The target is histidine triad nucleotide binding protein: MRNTPNPCPFCAKIEDGTAEYVPVYNAVHFVPLNPVTEGHRLFVPDWHARHPNATATSEAMGAAVRWAASHLPDDAEYNLITSNGAAATQTVEHLHVHLVPRRPGDGLLLPWGGPR

The starting antibody Fv, with VH and VL each numbered sequentially: VH: EVQLVESGGGLVQPGGSLRLSCAASGFLFDQNPMNWVRQAPGKGLEWVGEIASEFDSYTTHYAESVKGRFTISRDDSKNSLYLQMNSLKTEDTAVYYCARGVRKSTGGGVYYTPGNPWGQGTTVTVSS VL: DIVMTQTPLSLSVTPGQPASISCKSSQSLLLSDGKNALNWVLQKPGQSPQRLIYEASTRSSGVPDRFSGSGSGTDFTLKISRVEAEDVGVYYCMQAYSLPTFGQGTKLEIK

Folding the sequences together gives this model.
Amino acid sequence: MRNTPNPCPFCAKIEDGTAEYVPVYNAVHFVPLNPVTEGHRLFVPDWHARHPNATATSEAMGAAVRWAASHLPDDAEYNLITSNGAAATQTVEHLHVHLVPRRPGDGLLLPWGGPR
Amino acid sequence: EVQLVESGGGLVQPGGSLRLSCAASGFLFDQNPMNWVRQAPGKGLEWVGEIASEFDSYTTHYAESVKGRFTISRDDSKNSLYLQMNSLKTEDTAVYYCARGVRKSTGGGVYYTPGNPWGQGTTVTVSS
Amino acid sequence: DIVMTQTPLSLSVTPGQPASISCKSSQSLLLSDGKNALNWVLQKPGQSPQRLIYEASTRSSGVPDRFSGSGSGTDFTLKISRVEAEDVGVYYCMQAYSLPTFGQGTKLEIK
Repeated sequence: MRNTPNPCPFCAKIEDGTAEYVPVYNAVHFVPLNPVTEGHRLFVPDWHARHPNATATSEAMGAAVRWAASHLPDDAEYNLITSNGAAATQTVEHLHVHLVPRRPGDGLLLPWGGPR
Repeated sequence: EVQLVESGGGLVQPGGSLRLSCAASGFLFDQNPMNWVRQAPGKGLEWVGEIASEFDSYTTHYAESVKGRFTISRDDSKNSLYLQMNSLKTEDTAVYYCARGVRKSTGGGVYYTPGNPWGQGTTVTVSS
Repeated sequence: DIVMTQTPLSLSVTPGQPASISCKSSQSLLLSDGKNALNWVLQKPGQSPQRLIYEASTRSSGVPDRFSGSGSGTDFTLKISRVEAEDVGVYYCMQAYSLPTFGQGTKLEIK
């Protein structure tokens, strides 16, 4: 048993009342501290879940899809990304899905894209 | 600044009614459950009840001591929480606090817990 | 209803000394995700309550790190490593496993 301060910045958003729920899902959303594109949002389960977790992933991914359908234009282009583990560049243990809006020439790389 | 301010307390006779209000600011009121907690003079804290946000269909729960007599409601357009108290008894005499709640999933269920902030309280006195 | 029992009910501490408050619940507060639905709430003299600790061991925002919570299941402890004058007040444990209930409170005083 360890006496630790609140270790999770996403849990903190839930606890301070500033995270907004997506209807139907046990998940909240907010703008990340350092967004990589305009409109970048995080979708997280409202409990401290870690990968792998099918239920938590379903809540967060479903929330992202539903939110995008309700708030983005029909022709919006974006990635939905969730990363499991350090090799996949995960740095926050609280399971989360990135919604990353994309535009031509935005310079963001994907694992299969190589130099373009 | 995150703030909760109660109002509507006063002196009322047993059997009477009173309506308390709680004005919220500085957080997403419509996204959070809310609580009423009371403290009788010289006594400890007693949870009175809760109301969920629209996300959980405004579901309410009450302590057995007030069930059937008290009704919690909210108006998200006014960032306001209410407590309607009917059939008041002398044992309802207390300072009444509103408190912001937190909704949490456990992966197998959902629970609510009072969090921060709490208001400054409003005094209800039920006396002949 | 889950009954919460605090000991001691009163505590008098010299400034700079540690303090420890025990809380026992009549049933387990352990949730399915391994967290405990146990809060510590402080009411300073003449002030409204504030939550210090949630999920047994996590400090609320702005709470100094001299406050720590521990325990699981039915037995929980709040510790203050070095009591300061501003720590005076009544400390309550509160369960949120079911409809919330509070312990009787522990009054902390400076001697």

Every structure, contact and binding outcome here is a computed prediction, and none has been measured.

## Mutant 1: VL K35Y

VL Lys35, in CDR-L1, makes no steady contact with the target. Replacing it with tyrosine is expected to help, and this mutant becomes the current lead. Tyr35 rests against target His48, probably because a flat ring offers histidine a better packing surface than a flexible, charged chain does.

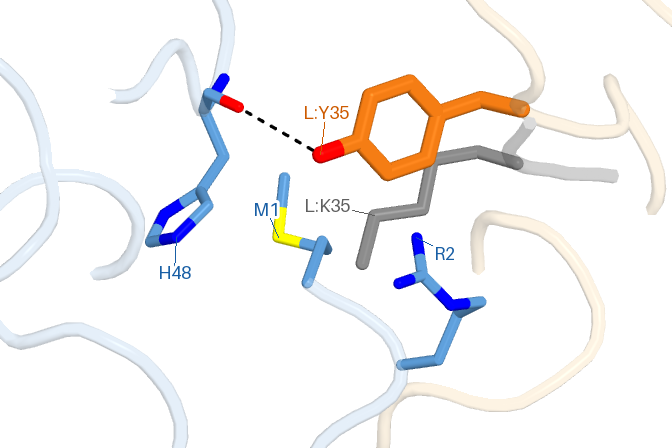
VL K35Y beside target Met1, Arg2 and His48, with the old side chain in gray, the new one in orange and target residues in blue. In every panel, a dashed line is a polar contact in that particular model; a bond that most other predictions lack is treated as absent in the text.

## Mutant 2: VH Q31T

VH Gln31, in CDR-H1, lies against target Glu20 and hydrogen-bonds to the backbone of target Tyr21. With threonine here, the mutant ranks far worse, so Gln31 stays. No reliable binding arrangement emerges. Threonine can also form hydrogen bonds, but its short, branched side chain may not reach that backbone.

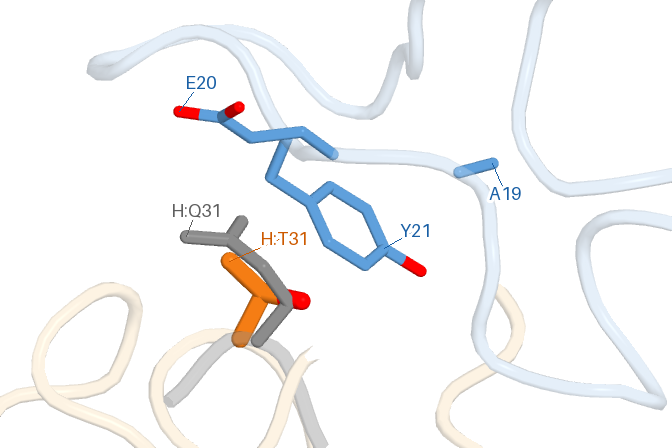
VH Q31T with target Ala19, Glu20 and Tyr21.

## Mutant 3: VL Y35R and Y54A

Two VL tyrosines change together: Tyr35, which touches target His48, and framework Tyr54, which touches target Glu15. Predicted binding is reduced, and neither edit is kept.

Arg35 only grazes target Trp47, and Ala54 has no steady partner. An unfavorable approach between VL Glu55 and target Glu15, both negative, also disappears. The lost ring packing likely outweighs that relief, though this mutant cannot divide the cost between its edits.

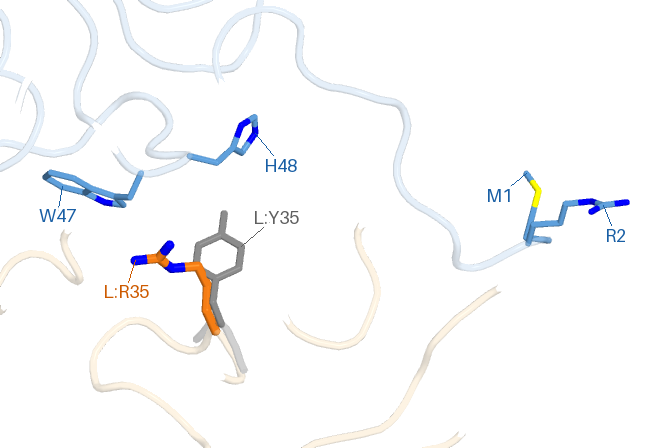
VL Y35R near target Met1, Arg2, Trp47 and His48.

## Mutant 4: VH N32F

In CDR-H1, VH Asn32 hydrogen-bonds to the backbone of target Gly17. The phenylalanine mutant is predicted to bind far worse and is dropped. Its placement on the target is too uncertain to assign contacts. A phenyl ring cannot replace the hydrogen bond, and it may be too bulky to sit so close to the target's loop.

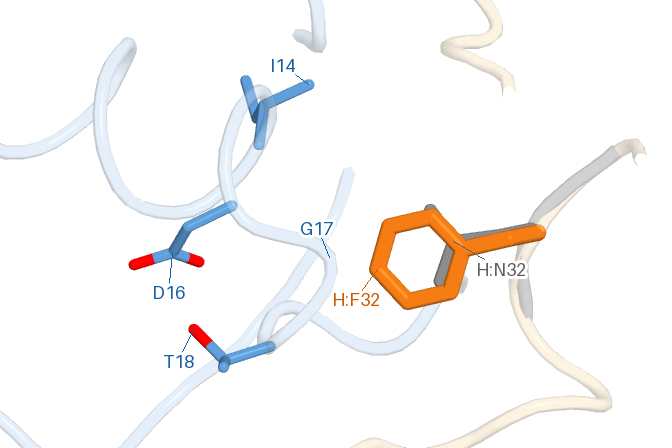
VH N32F, overlaid on the earlier design's pose, with target Ile14, Asp16, Gly17 and Thr18.

## Mutant 5: VH S57G and K104R

VH Ser57, in CDR-H2, has no steady target contact, while VH Lys104, in CDR-H3, lies against target Glu15 and forms a salt bridge with it. The two edits leave predicted binding essentially unchanged, and the current lead stands.

Gly57 finds no steady partner either. Arg104 leaves Glu15 to rest against target Asp46, and VH Asn32 gains packing with target Gly17. Keeping a positive charge near these acidic residues may make the trade roughly even.

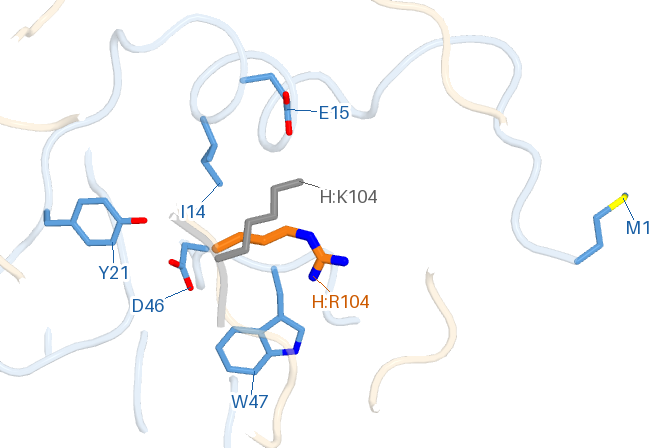
VH K104R among target residues including Glu15, Tyr21, Asp46 and Trp47.

## Mutant 6: VH Q31Y

Tyrosine now replaces VH Gln31, the partner of target Glu20 and the Tyr21 backbone. Predicted binding is sharply reduced, so the edit is discarded. The complex cannot be modelled with confidence. Since a shorter and a bulkier polar residue both fare badly, the site probably depends on glutamine's combination of reach, slimness and an amide tip.

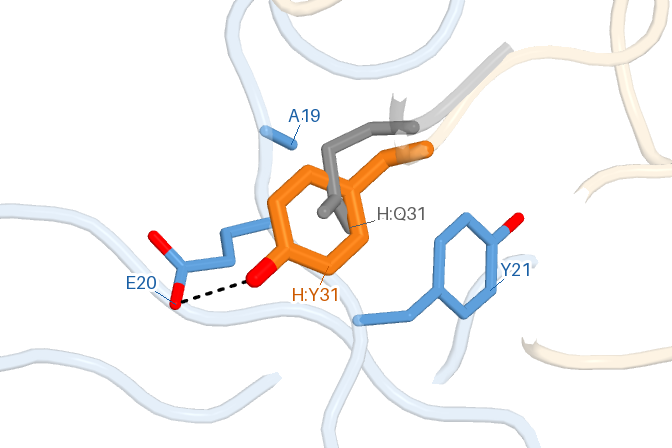
VH Q31Y with target Ala19, Glu20 and Tyr21.

## Mutant 7: VL Y35Q

This edit puts glutamine in place of VL Tyr35, whose ring meets target His48. The mutant ranks worse than the current lead, which keeps its tyrosine. Like the original lysine, Gln35 makes no lasting contact. That suggests the benefit of K35Y comes from adding the ring, since removing the positive charge alone does not match it.

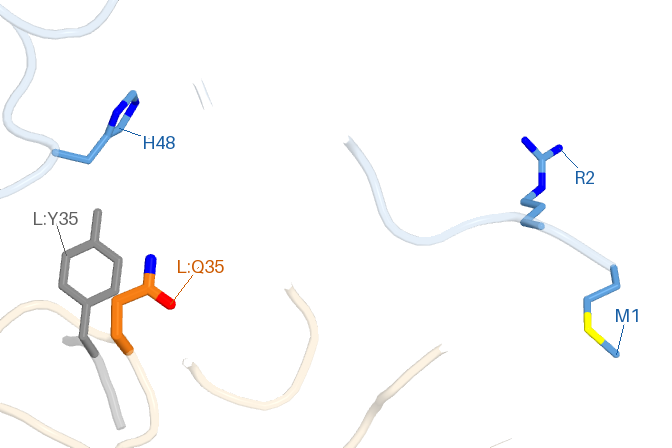
VL Y35Q beside target Met1, Arg2 and His48.

## Mutant 8: VH R103L

VH Arg103, in CDR-H3, lies against target Tyr21 and hydrogen-bonds to it through its own backbone. It also hydrogen-bonds to target Asn26 and forms a salt bridge with target Asp46. Leucine is expected to hurt badly and is not adopted.

The mutant has no dependable docked position. Leucine retains a backbone and some hydrocarbon surface, so the likely problem is the missing guanidinium group, which supplies both charge and hydrogen-bond donors.

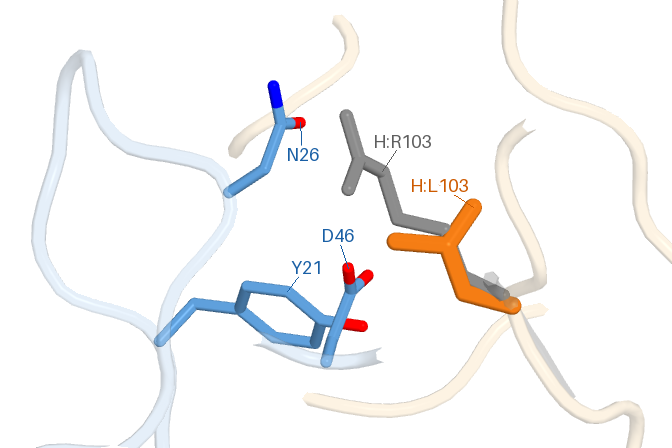
VH R103L, overlaid on the earlier design's pose, with target Tyr21, Asn26 and Asp46.

## Mutant 9: VH F55Q

VH Phe55, in CDR-H2, sits against target Tyr21 and Pro23. With glutamine, predicted binding is improved, making this mutant the current lead. Gln55 gives up Pro23 but still touches Tyr21, and it adds a hydrogen bond to the backbone of target Tyr25. Loops often leave backbone polar groups available, and pairing with one here appears to be worth more than the ring's extra packing.

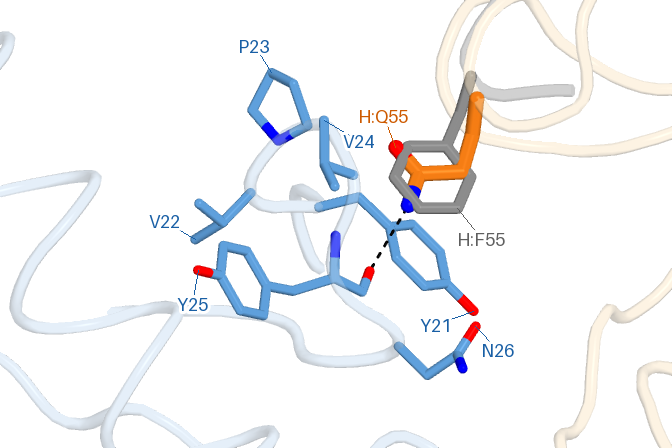
VH F55Q along the target stretch from Tyr21 to Asn26.

## Mutant 10: VH F27N and R103L

VH Phe27, in CDR-H1, only brushes target Asp16 and Gly17. Its change to asparagine comes with leucine in place of VH Arg103, the partner of target Tyr21, Asn26 and Asp46. The pair ranks far worse, and both edits are left behind.

No trustworthy interface is predicted. R103L alone has a similar effect in mutant 8 and could account for this one, so little can be learned about F27N.

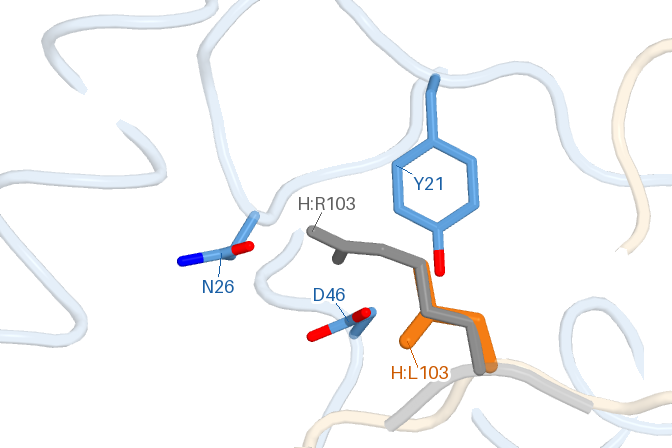
VH R103L from the double mutant, overlaid on the earlier design's pose, with target Tyr21, Asn26 and Asp46.

## Mutant 11: VL D33N

VL Asp33, in CDR-L1, makes only glancing contact with target Arg2 and Trp47. The asparagine mutant ranks about level with the current lead and does not replace it. Asn33 still skims Trp47, while VH Ser105 loses a hydrogen bond to target Asp46. The charge at this peripheral VL position seems to matter little.

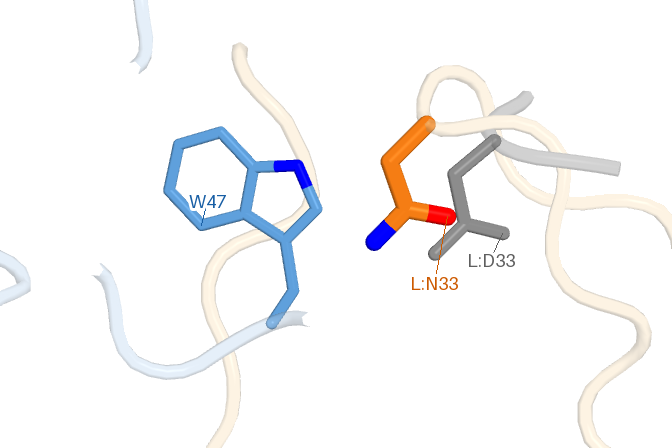
VL D33N beside target Trp47.

## Mutant 12: VH R100K and S105F

Both edits fall in CDR-H3. VH Arg100 hydrogen-bonds to the backbone of target Glu15 and touches target Asp16. VH Ser105 lies against target Asn26 and Trp47, hydrogen-bonds to target Asn26 and Asp46, and also bonds to Asp46 through its backbone. The mutant is predicted to bind better, and both edits enter the current lead.

Lys100 keeps the Glu15 bond but loses Asp16. Phe105 gives up serine's side-chain hydrogen bonds while retaining the backbone bond and both packing partners. Elsewhere, VH Asn32 gains packing with target Gly17, and VL Thr58 gains a hydrogen bond to the backbone of target Thr4. A broader surface against Trp47 is one plausible reason for the gain, but neither edit is tested alone, so the credit belongs to the pair.

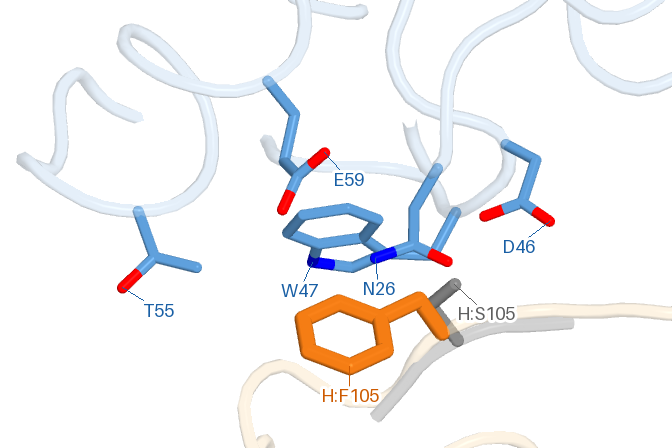
VH S105F with target Asn26, Asp46, Trp47, Thr55 and Glu59.

## Mutant 13: VH K100E

This edit reverses the charge of VH Lys100, which hydrogen-bonds to the backbone of target Glu15. It is expected to hurt severely, and lysine stays. The prediction gives no convincing placement on the target. Unlike arginine or lysine, a charged glutamate side chain cannot donate a hydrogen bond, and target Glu15 and Asp16 probably repel it.

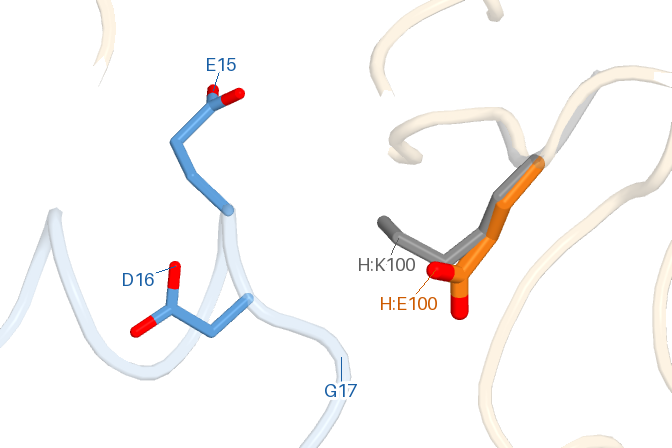
VH K100E, overlaid on the earlier design's pose, with target Glu15, Asp16 and Gly17.

## Mutant 14: VH K104Y

VH Lys104 forms a salt bridge with target Glu15 in the current lead. With tyrosine in its place, the mutant is predicted to bind worse and is set aside. Tyr104 still reaches Glu15, through a hydrogen bond. Because mutant 5 tolerates arginine here without that salt bridge, positive charge may matter more than the particular pairing.

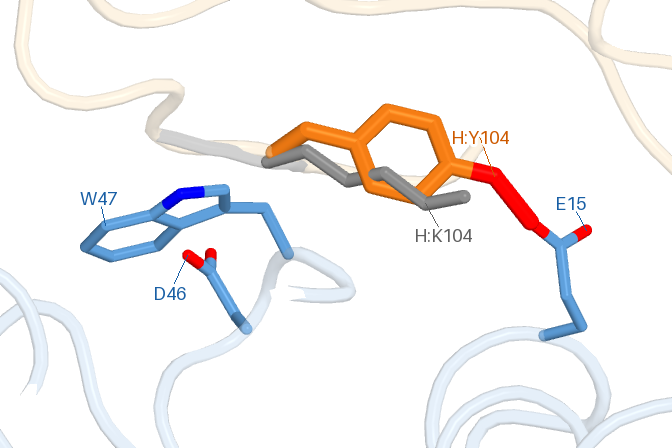
VH K104Y with target Glu15, Asp46 and Trp47.

## The final design

Mutant 12 is the overall best, carrying VL K35Y and VH F55Q, R100K and S105F. It ranks far better than the starting design, and its interface is predicted with confidence.

Its sequence: VH: EVQLVESGGGLVQPGGSLRLSCAASGFLFDQNPMNWVRQAPGKGLEWVGEIASEQDSYTTHYAESVKGRFTISRDDSKNSLYLQMNSLKTEDTAVYYCAKGVRKFTGGGVYYTPGNPWGQGTTVTVSS VL: DIVMTQTPLSLSVTPGQPASISCKSSQSLLLSDGYNALNWVLQKPGQSPQRLIYEASTRSSGVPDRFSGSGSGTDFTLKISRVEAEDVGVYYCMQAYSLPTFGQGTKLEIK

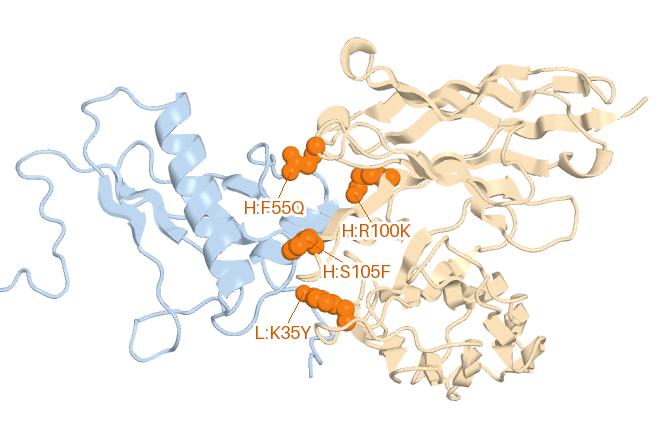
The whole final complex, with the target in pale blue, the binder in pale orange and side chains that differ from the start as orange spheres.

## What this target wants from a binder

The predictions favor positive charge facing the target's acidic Glu15, Asp16 and Asp46. That means lysine or arginine at VH 100 and 104, and arginine at VH 103, where it links target Tyr21, Asn26 and Asp46. VL Arg51 also forms a salt bridge with Glu15, though no edit tests it.

Along the target's loop backbone, they favor amides of suitable length: VH Asn32 for Gly17, VH Gln31 for Tyr21 and VH Gln55 for Tyr25. Aromatic rings suit the patch around target Trp47 and His48. The evidence is direct for VL Tyr35, while VH Phe105 is supported only together with R100K.

The predictions argue against an acid at VH 100, leucine at VH 103, a shortened side chain at VH 31, and the rings tried at VH 31, 32 and 104. Across these mutants, aromatic bulk is expected to help where it adds packing, and to hurt where it displaces a well-placed charge or a side chain bonded to the target's backbone.